Designing a minibinder against ribosomal protein bL17

The target is the bacterial large ribosomal subunit protein bL17.

Target sequence: MFNKEMRHHNTKRKFGRETNQRKALMKSLAVNLIKNDKIKTTEAKAKELRPFIEKLVTKAKGGDLAKRRIVASVIGILSTKKLFDKIAPKYKDRNGGYTRITKMPRRKTDGSKISIIEFV

Starting binder sequence: DDDDDDERILRLLELIKKLPPEEAARIIKKAVKNGLSKDAFDFLEEVAYFLVPADAYEEIMRLVKQ

A model of the two together, with the target as the first chain:
């Protein structure tokens, strides 16, 4: 039975190196989103990032020190500080829906679907 | 509370990064048996995904869930 959306398509563990590269990319996208409040990326990456970033916001709303240390282990101290101290407090009275994905014109060089993901 | 699940997650994360998958799975199963909540386990799983190499992560979770 499939238990994680991000691994749904890879039932065998033959792609460990590529999966590790995807993890690093996802962490980098999350850090950039937290730093800049919005980022431009492909639609596919934005849709993959959204559930991850929204889970982090939800954990940060609880605000306790242990959660802060756990999140910092993934995205680093600076990103965690902004997430916990600046971003999450804005959503204290909301459950979910912390981000918006907006479609952009396709990239001219390769026709990629581009989107902006941002905190609302 | 002082024995809250988040402190347990921190200790588990430090250990599973060092341990072979079989040992890591054993300590996670012990934590679940000793009252680690479903929400805490889900959070541990999410975080471990990013901290542990993919092949080790998959083996750990396979053993935990069997």

All structures and outcomes described here are computed predictions, and none has been checked by experiment.

1. What does F43Y+V47M+E58D do to the starting binder? This candidate is predicted to bind more weakly, so the starting design remains the running best. Before the mutations, binder F43 rests against target K59 and I70, binder V47 meets target I70 and V74, and binder E58 has no lasting partner. The candidate cannot be placed reliably on the target. Larger side chains may crowd the patch around target I70, but no single mutation can be blamed.

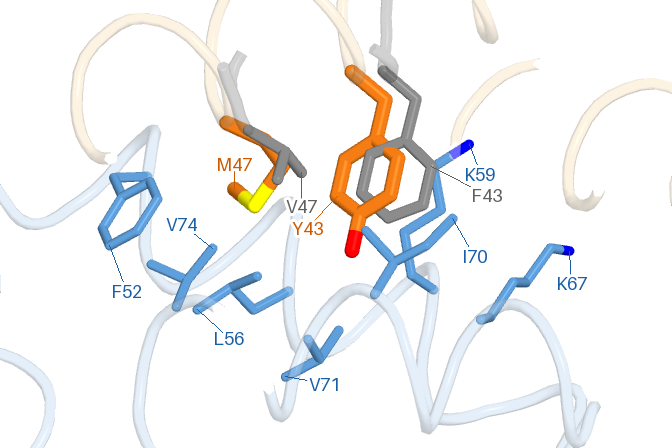
F43Y+V47M near target K59, I70 and V74, with old side chains in gray, new ones in orange and target residues in blue. Only one of the repeated predictions is pictured each time, with dashes for its possible hydrogen bonds; the text follows the consensus of the predictions, so the two can differ.

2. How does L10Y, in the binder's first helix, fare? Weaker binding is predicted, and leucine stays. Binder L10 lies against target A66, R69 and I70. The position of the tyrosine is uncertain, though its large ring and polar hydroxyl plausibly suit this surface less well than a compact hydrophobic side chain.

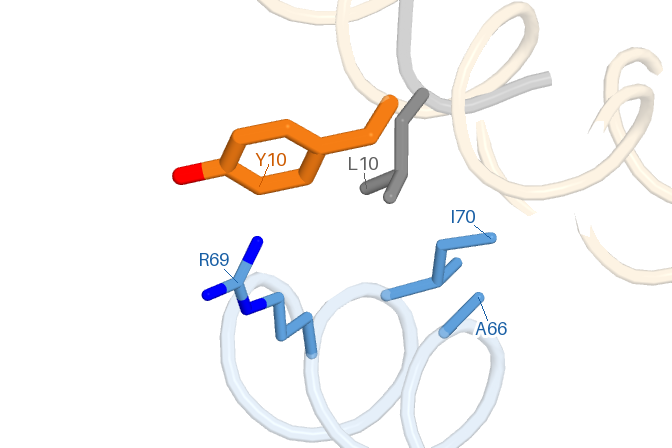
L10Y beside target A66, R69 and I70.

3. What happens with F50Y in the third helix? The candidate is predicted to bind about as tightly as the running best, and it is not adopted. Binder F50 sits among target M26, K27, F52 and V74. Tyrosine keeps most of these neighbours, exchanging target M26 for K23, which suggests that either ring can serve in this setting.

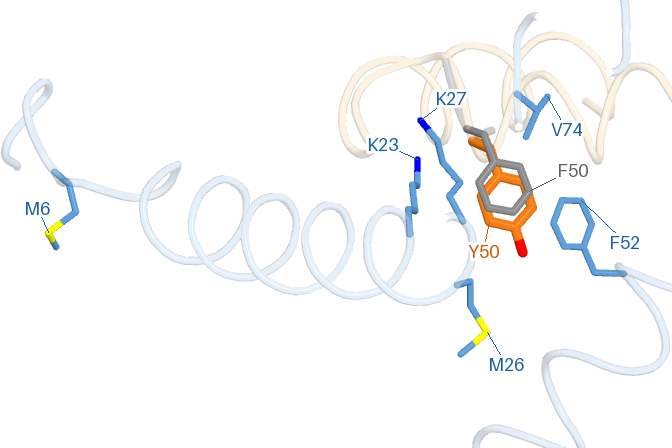
F50Y among target K23, M26, K27, F52 and V74.

4. Does D55Y, in the fourth helix, make a difference? It is predicted to bind more weakly and is dropped. Binder D55 only grazes target R13 and G16, and no dependable arrangement emerges for the tyrosine version. Losing a negative charge near the target's arginine might matter, but such faint contacts do not explain the result.

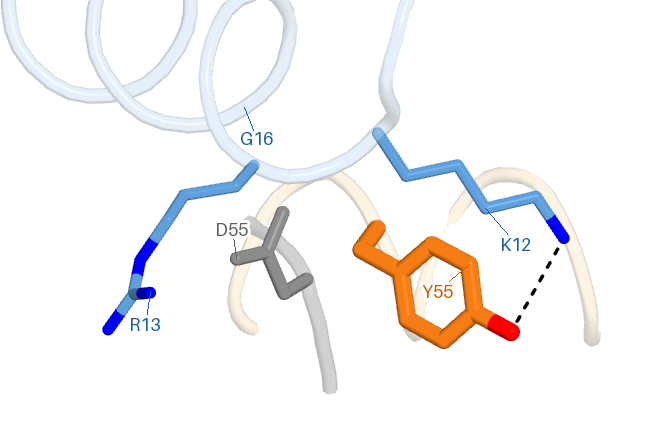
D55Y with target K12, R13 and G16.

5. What comes of Y49K in the third helix? This candidate is predicted to bind more tightly and becomes the running best. Binder Y49 leans on target K23 and shares a backbone hydrogen bond with it, whereas the lysine has no persistent contact. The binder also shifts: its D6 gains a salt bridge to target K59, and its F43 reaches target K55 and L56. Meanwhile, binder E7, V47 and F50 lose touch with target R69, I70 and V74, respectively. The benefit may therefore come from the new seating as a whole.

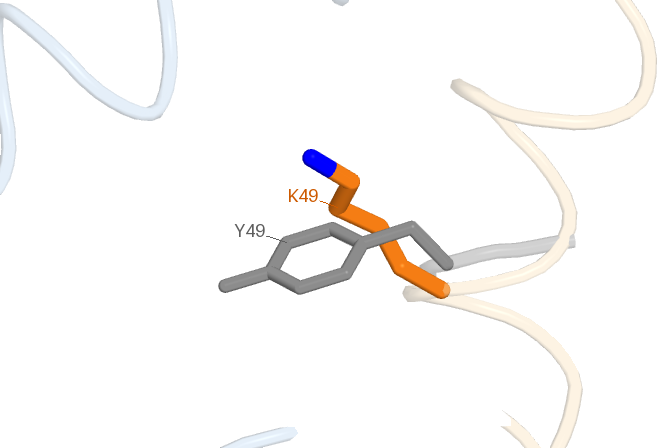
Y49K, with no target residue near enough to be drawn.

6. With K49 in the binder, what is the effect of D6N? Binding is predicted to be far weaker, so the aspartate stays. Binder D6, in the first helix, forms salt bridges with target K59 and K67 and touches A66 and I70, although it lies near the target's negatively charged D64. The asparagine version has no trustworthy placement. This particular seating may depend on salt bridges that a neutral amide cannot make.

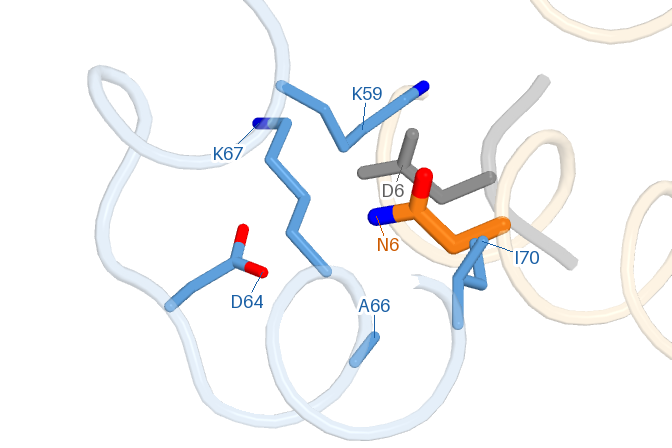
D6N near target K59, D64 and K67.

7. How does D6V+L10E+V52D compare with the running best? It is predicted to bind much more weakly and is set aside. The mutations remove the charge that pairs binder D6 with target K59 and K67, put a carboxylate where binder L10 meets target R69 and I70, and add another at a loop position that skims target K23. With the resulting complex uncertain, lost salt bridges and lost hydrophobic cover are both possible causes.

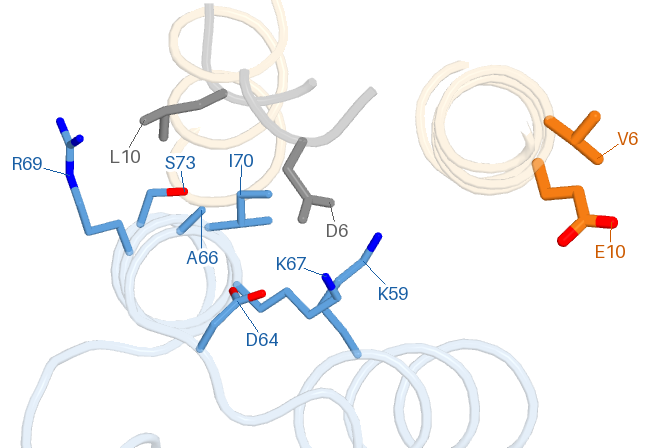
D6V+L10E with target K59, K67, R69 and I70.

8. What does F50Y do now that the binder carries K49? Predicted binding is essentially unchanged, and so is the running best. In this seating, binder F50 touches target M26 and F52. Tyrosine keeps both and adds a hydrogen bond to target E48. That bond may only repay the cost of taking polar groups out of water.

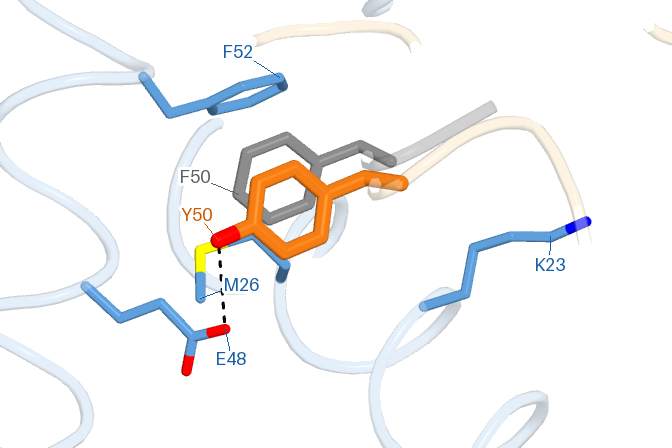
F50Y beside target M26, E48 and F52.

9. What about E46F+F50Y+L51V, all in the third helix? Tighter binding is predicted, and all three mutations join the running best. Binder E46 lies against target P51, F52 and K55, with a hydrogen bond to the backbone of F52; phenylalanine instead covers target F52, K55 and L56, a plausible home for a nonpolar ring. Binder Y50 retains the contacts with target M26 and F52, adds K23, K27 and V74, and makes a backbone hydrogen bond with K27. Binder position 51 trades target V74 for S73.

The binder shifts too, bringing its V47, K49 and A54 to target I70, K23 and T19, respectively, while its F43 leaves target K55 and L56 and its V47 leaves target F52. This comparison cannot divide the credit among the mutations.

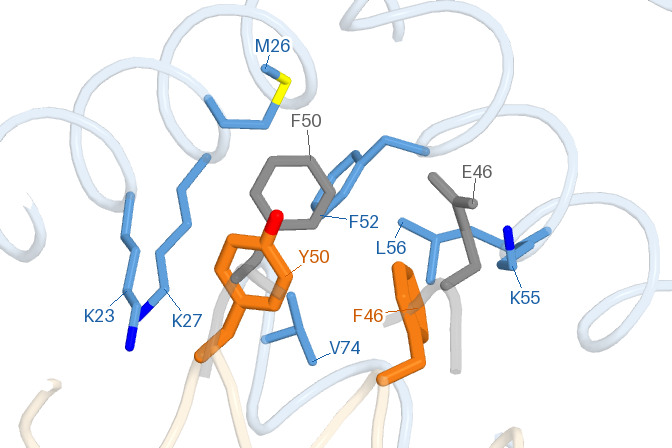
E46F+F50Y with target K23, M26, K27, F52, K55 and L56.

10. Where does K49D+Y50D+A54S lead? The candidate is predicted to bind far more weakly and is not kept. In the running best, binder K49 and A54 make backbone hydrogen bonds with target K23 and N20, and binder Y50 fills the space around target M26, F52 and V74. The new contacts cannot be assigned with confidence. Replacing that ring with a small charged group is a likely cost, though the other mutations may contribute.

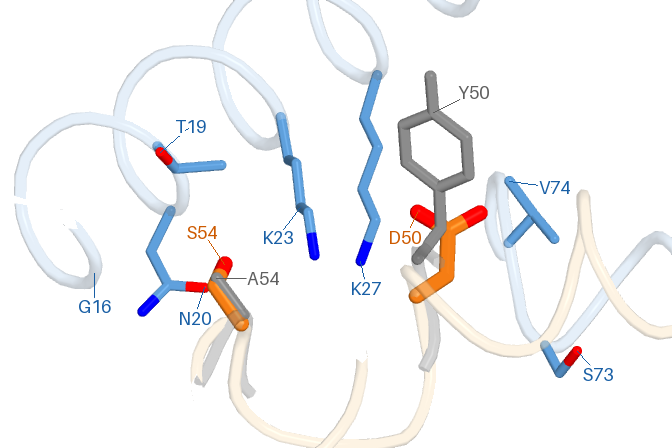
Y50D+A54S near target T19, N20, K23, K27 and V74.

11. How does the binder respond to V52W in its loop? It is predicted to bind more weakly, so valine is retained. Binder V52 just brushes target K23, and tryptophan finds no stable partner despite its size. The contacts leave this loss unexplained.

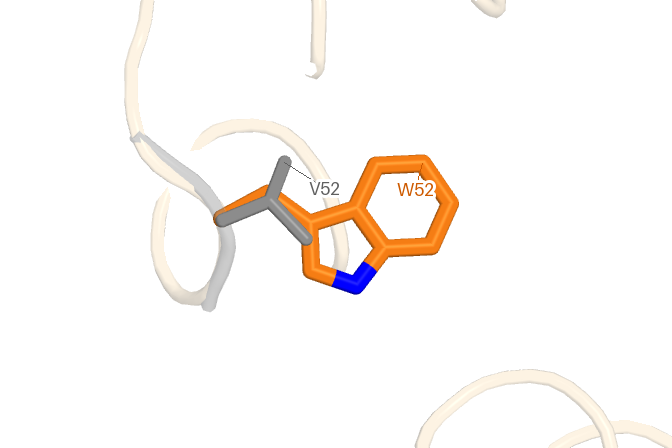
V52W, with no target residue close enough to appear.

12. What follows from Y50F, which restores the original ring? Much weaker binding is predicted, and tyrosine stays. Phenylalanine still meets target K23, M26, F52 and V74, but loses both the contact and the backbone hydrogen bond with target K27. Since only a hydroxyl is removed, that group appears important here. Tyrosine makes little difference in candidates 3 and 8, where this bond is absent, so its value probably depends on how the ring is seated.

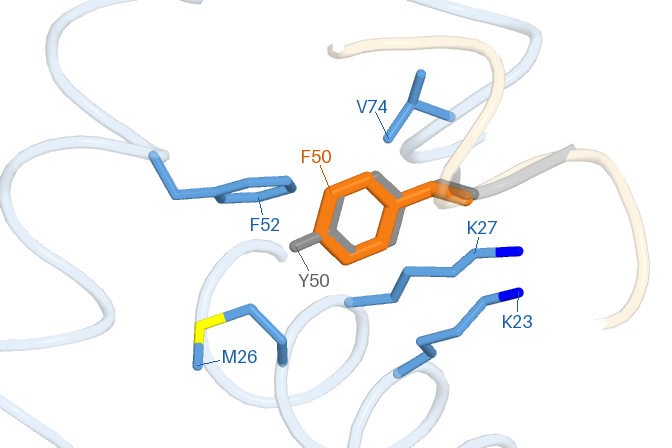
Y50F among target K23, M26, K27, F52 and V74.

13. What is the result of D6S+F43I+F46W? This combination is predicted to bind far more weakly, leaving the running best in place. Serine at binder position 6 touches only target A66, giving up the salt bridges to K59 and K67. Binder I43 keeps target I70 but loses K59, which binder W46 now reaches alongside target F52, K55 and L56. Binder E7 gains a salt bridge to target R69, and binder V51 reaches target V74. These additions apparently fail to offset the losses, but each mutation's share is unknown.

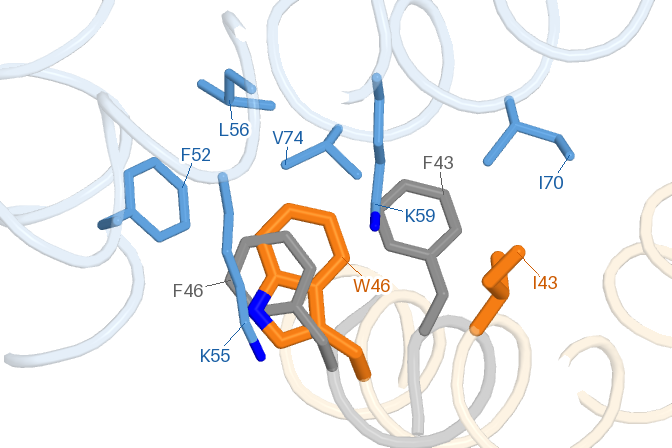
F43I+F46W with target F52, K55, L56, K59 and I70.

14. How does D6Y+Y50D+V52N turn out? Predicted binding is much weaker, and none of the mutations is carried forward. They remove the salt-bridging charge of binder D6 and the ring of binder Y50, and alter the loop near target K23. No reliable complex emerges. The result resembles that of candidate 10, which also contains Y50D, although neither isolates it.

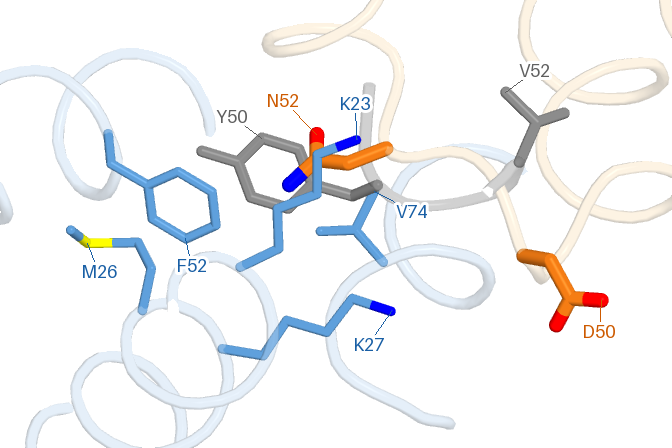
Y50D+V52N near target K23, M26, K27 and F52.

15. What does D6N do in the present running best? Here it is predicted to bind more tightly, and the candidate becomes the running best. Binder D6 pairs with target K59 and K67 but sits near the like charge of target D64. Asparagine gives up the salt bridges and a contact with target I70, stays against K67 and hydrogen bonds to D64; binder V51 also gains target V74. Replacing repulsion with a hydrogen bond may explain the gain. The same mutation is very costly in candidate 6, so the balance seems to depend on the seating that comes with E46F+F50Y+L51V.

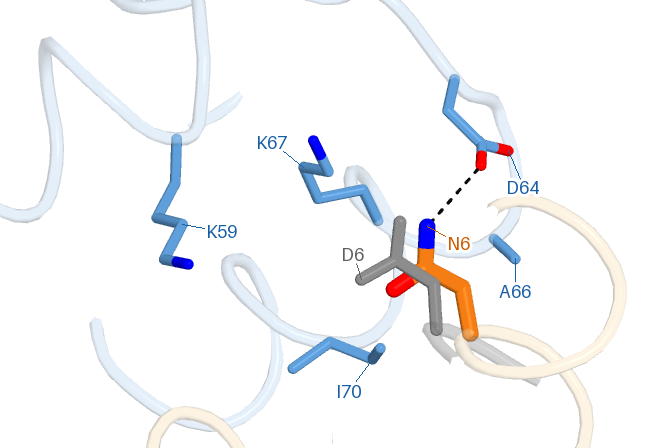
D6N beside target K59, D64, K67 and I70.

16. Does F43L change the picture? The candidate is predicted to bind more weakly, so phenylalanine remains. Both side chains touch target K59, K67 and I70, while farther away binder A54 loses target G16. Leucine may fill the site less fully than a broad ring, but the unchanged local partners offer no clear explanation.

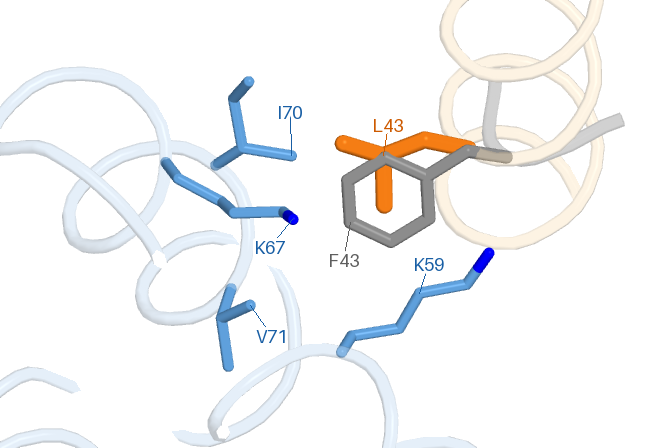
F43L with target K59, K67 and I70.

17. And A54S, in the fourth helix? Binding is predicted to stay about the same, and alanine is kept. Binder A54 nestles against target G16 and T19 and makes a backbone hydrogen bond with N20. Serine loses the G16 contact but preserves the others, suggesting that either small residue fits.

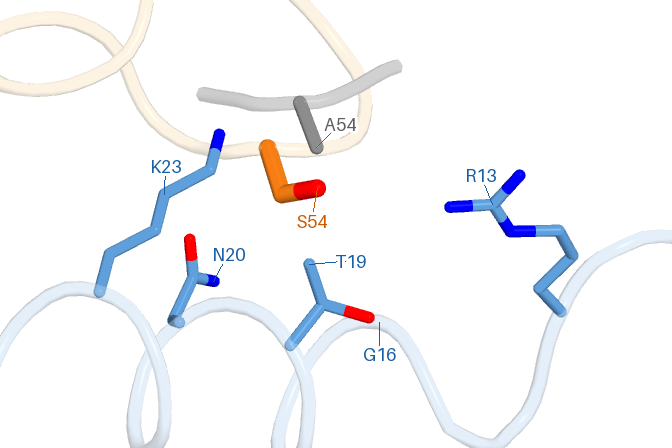
A54S near target G16, T19 and N20.

18. What happens when the third helix receives V47P? The binder is predicted to bind far more weakly, and valine stays. Binder V47 covers the hydrophobic target residues I70 and V74, and where the proline version would sit is unclear. Proline lacks the backbone amide hydrogen that a helix uses, so it may distort the segment carrying binder F43, F46 and Y50.

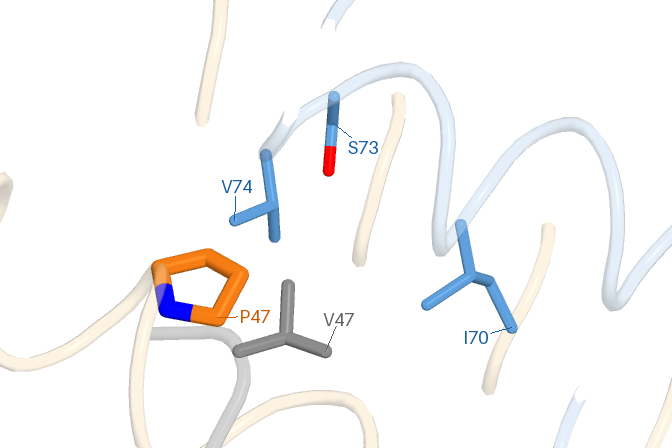
V47P beside target I70, S73 and V74.

The overall best is candidate 15, which carries D6N+E46F+Y49K+F50Y+L51V. It is predicted to bind far more tightly than the starting design, with a confidently modelled interface.

Final binder sequence: DDDDDNERILRLLELIKKLPPEEAARIIKKAVKNGLSKDAFDFLEFVAKYVVPADAYEEIMRLVKQ

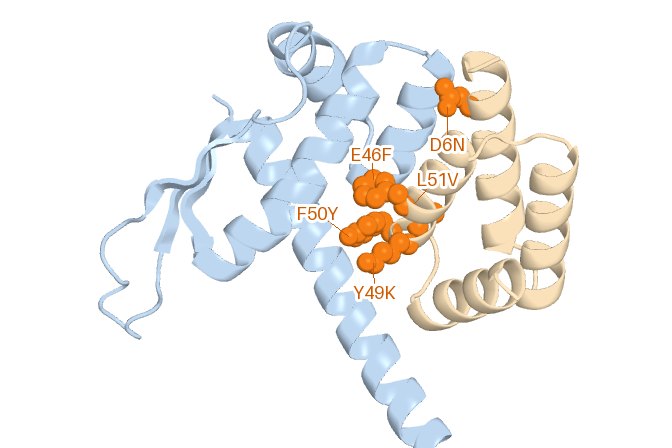
The whole final complex, with the target in pale blue, the binder in pale orange and side chains that differ from the start as orange spheres.

What, then, does this target want from a binder? The predictions favor an intact third helix with aromatic and hydrophobic side chains: F43 against target K59, K67 and I70, F46 against target F52, K55 and L56, and V47 and V51 around target V74. At binder position 50 they favor tyrosine, provided it is seated to hydrogen bond with target K27. Lysine is preferred to tyrosine at binder position 49, possibly through its effect on seating.

In the first helix, the predictions favor leucine at position 10, against target A66, R69 and I70. At position 6 they favor asparagine facing target D64, but only with the final third helix in place. A small residue, alanine or serine, suits binder position 54 beside target T19 and N20.

The predictions argue against tyrosine at binder positions 10 and 55, leucine at 43, proline at 47 and tryptophan at 52. Acidic residues at binder positions 10 and 50 also look unfavorable despite the target's many lysines and arginines, though that evidence comes only from combined mutations.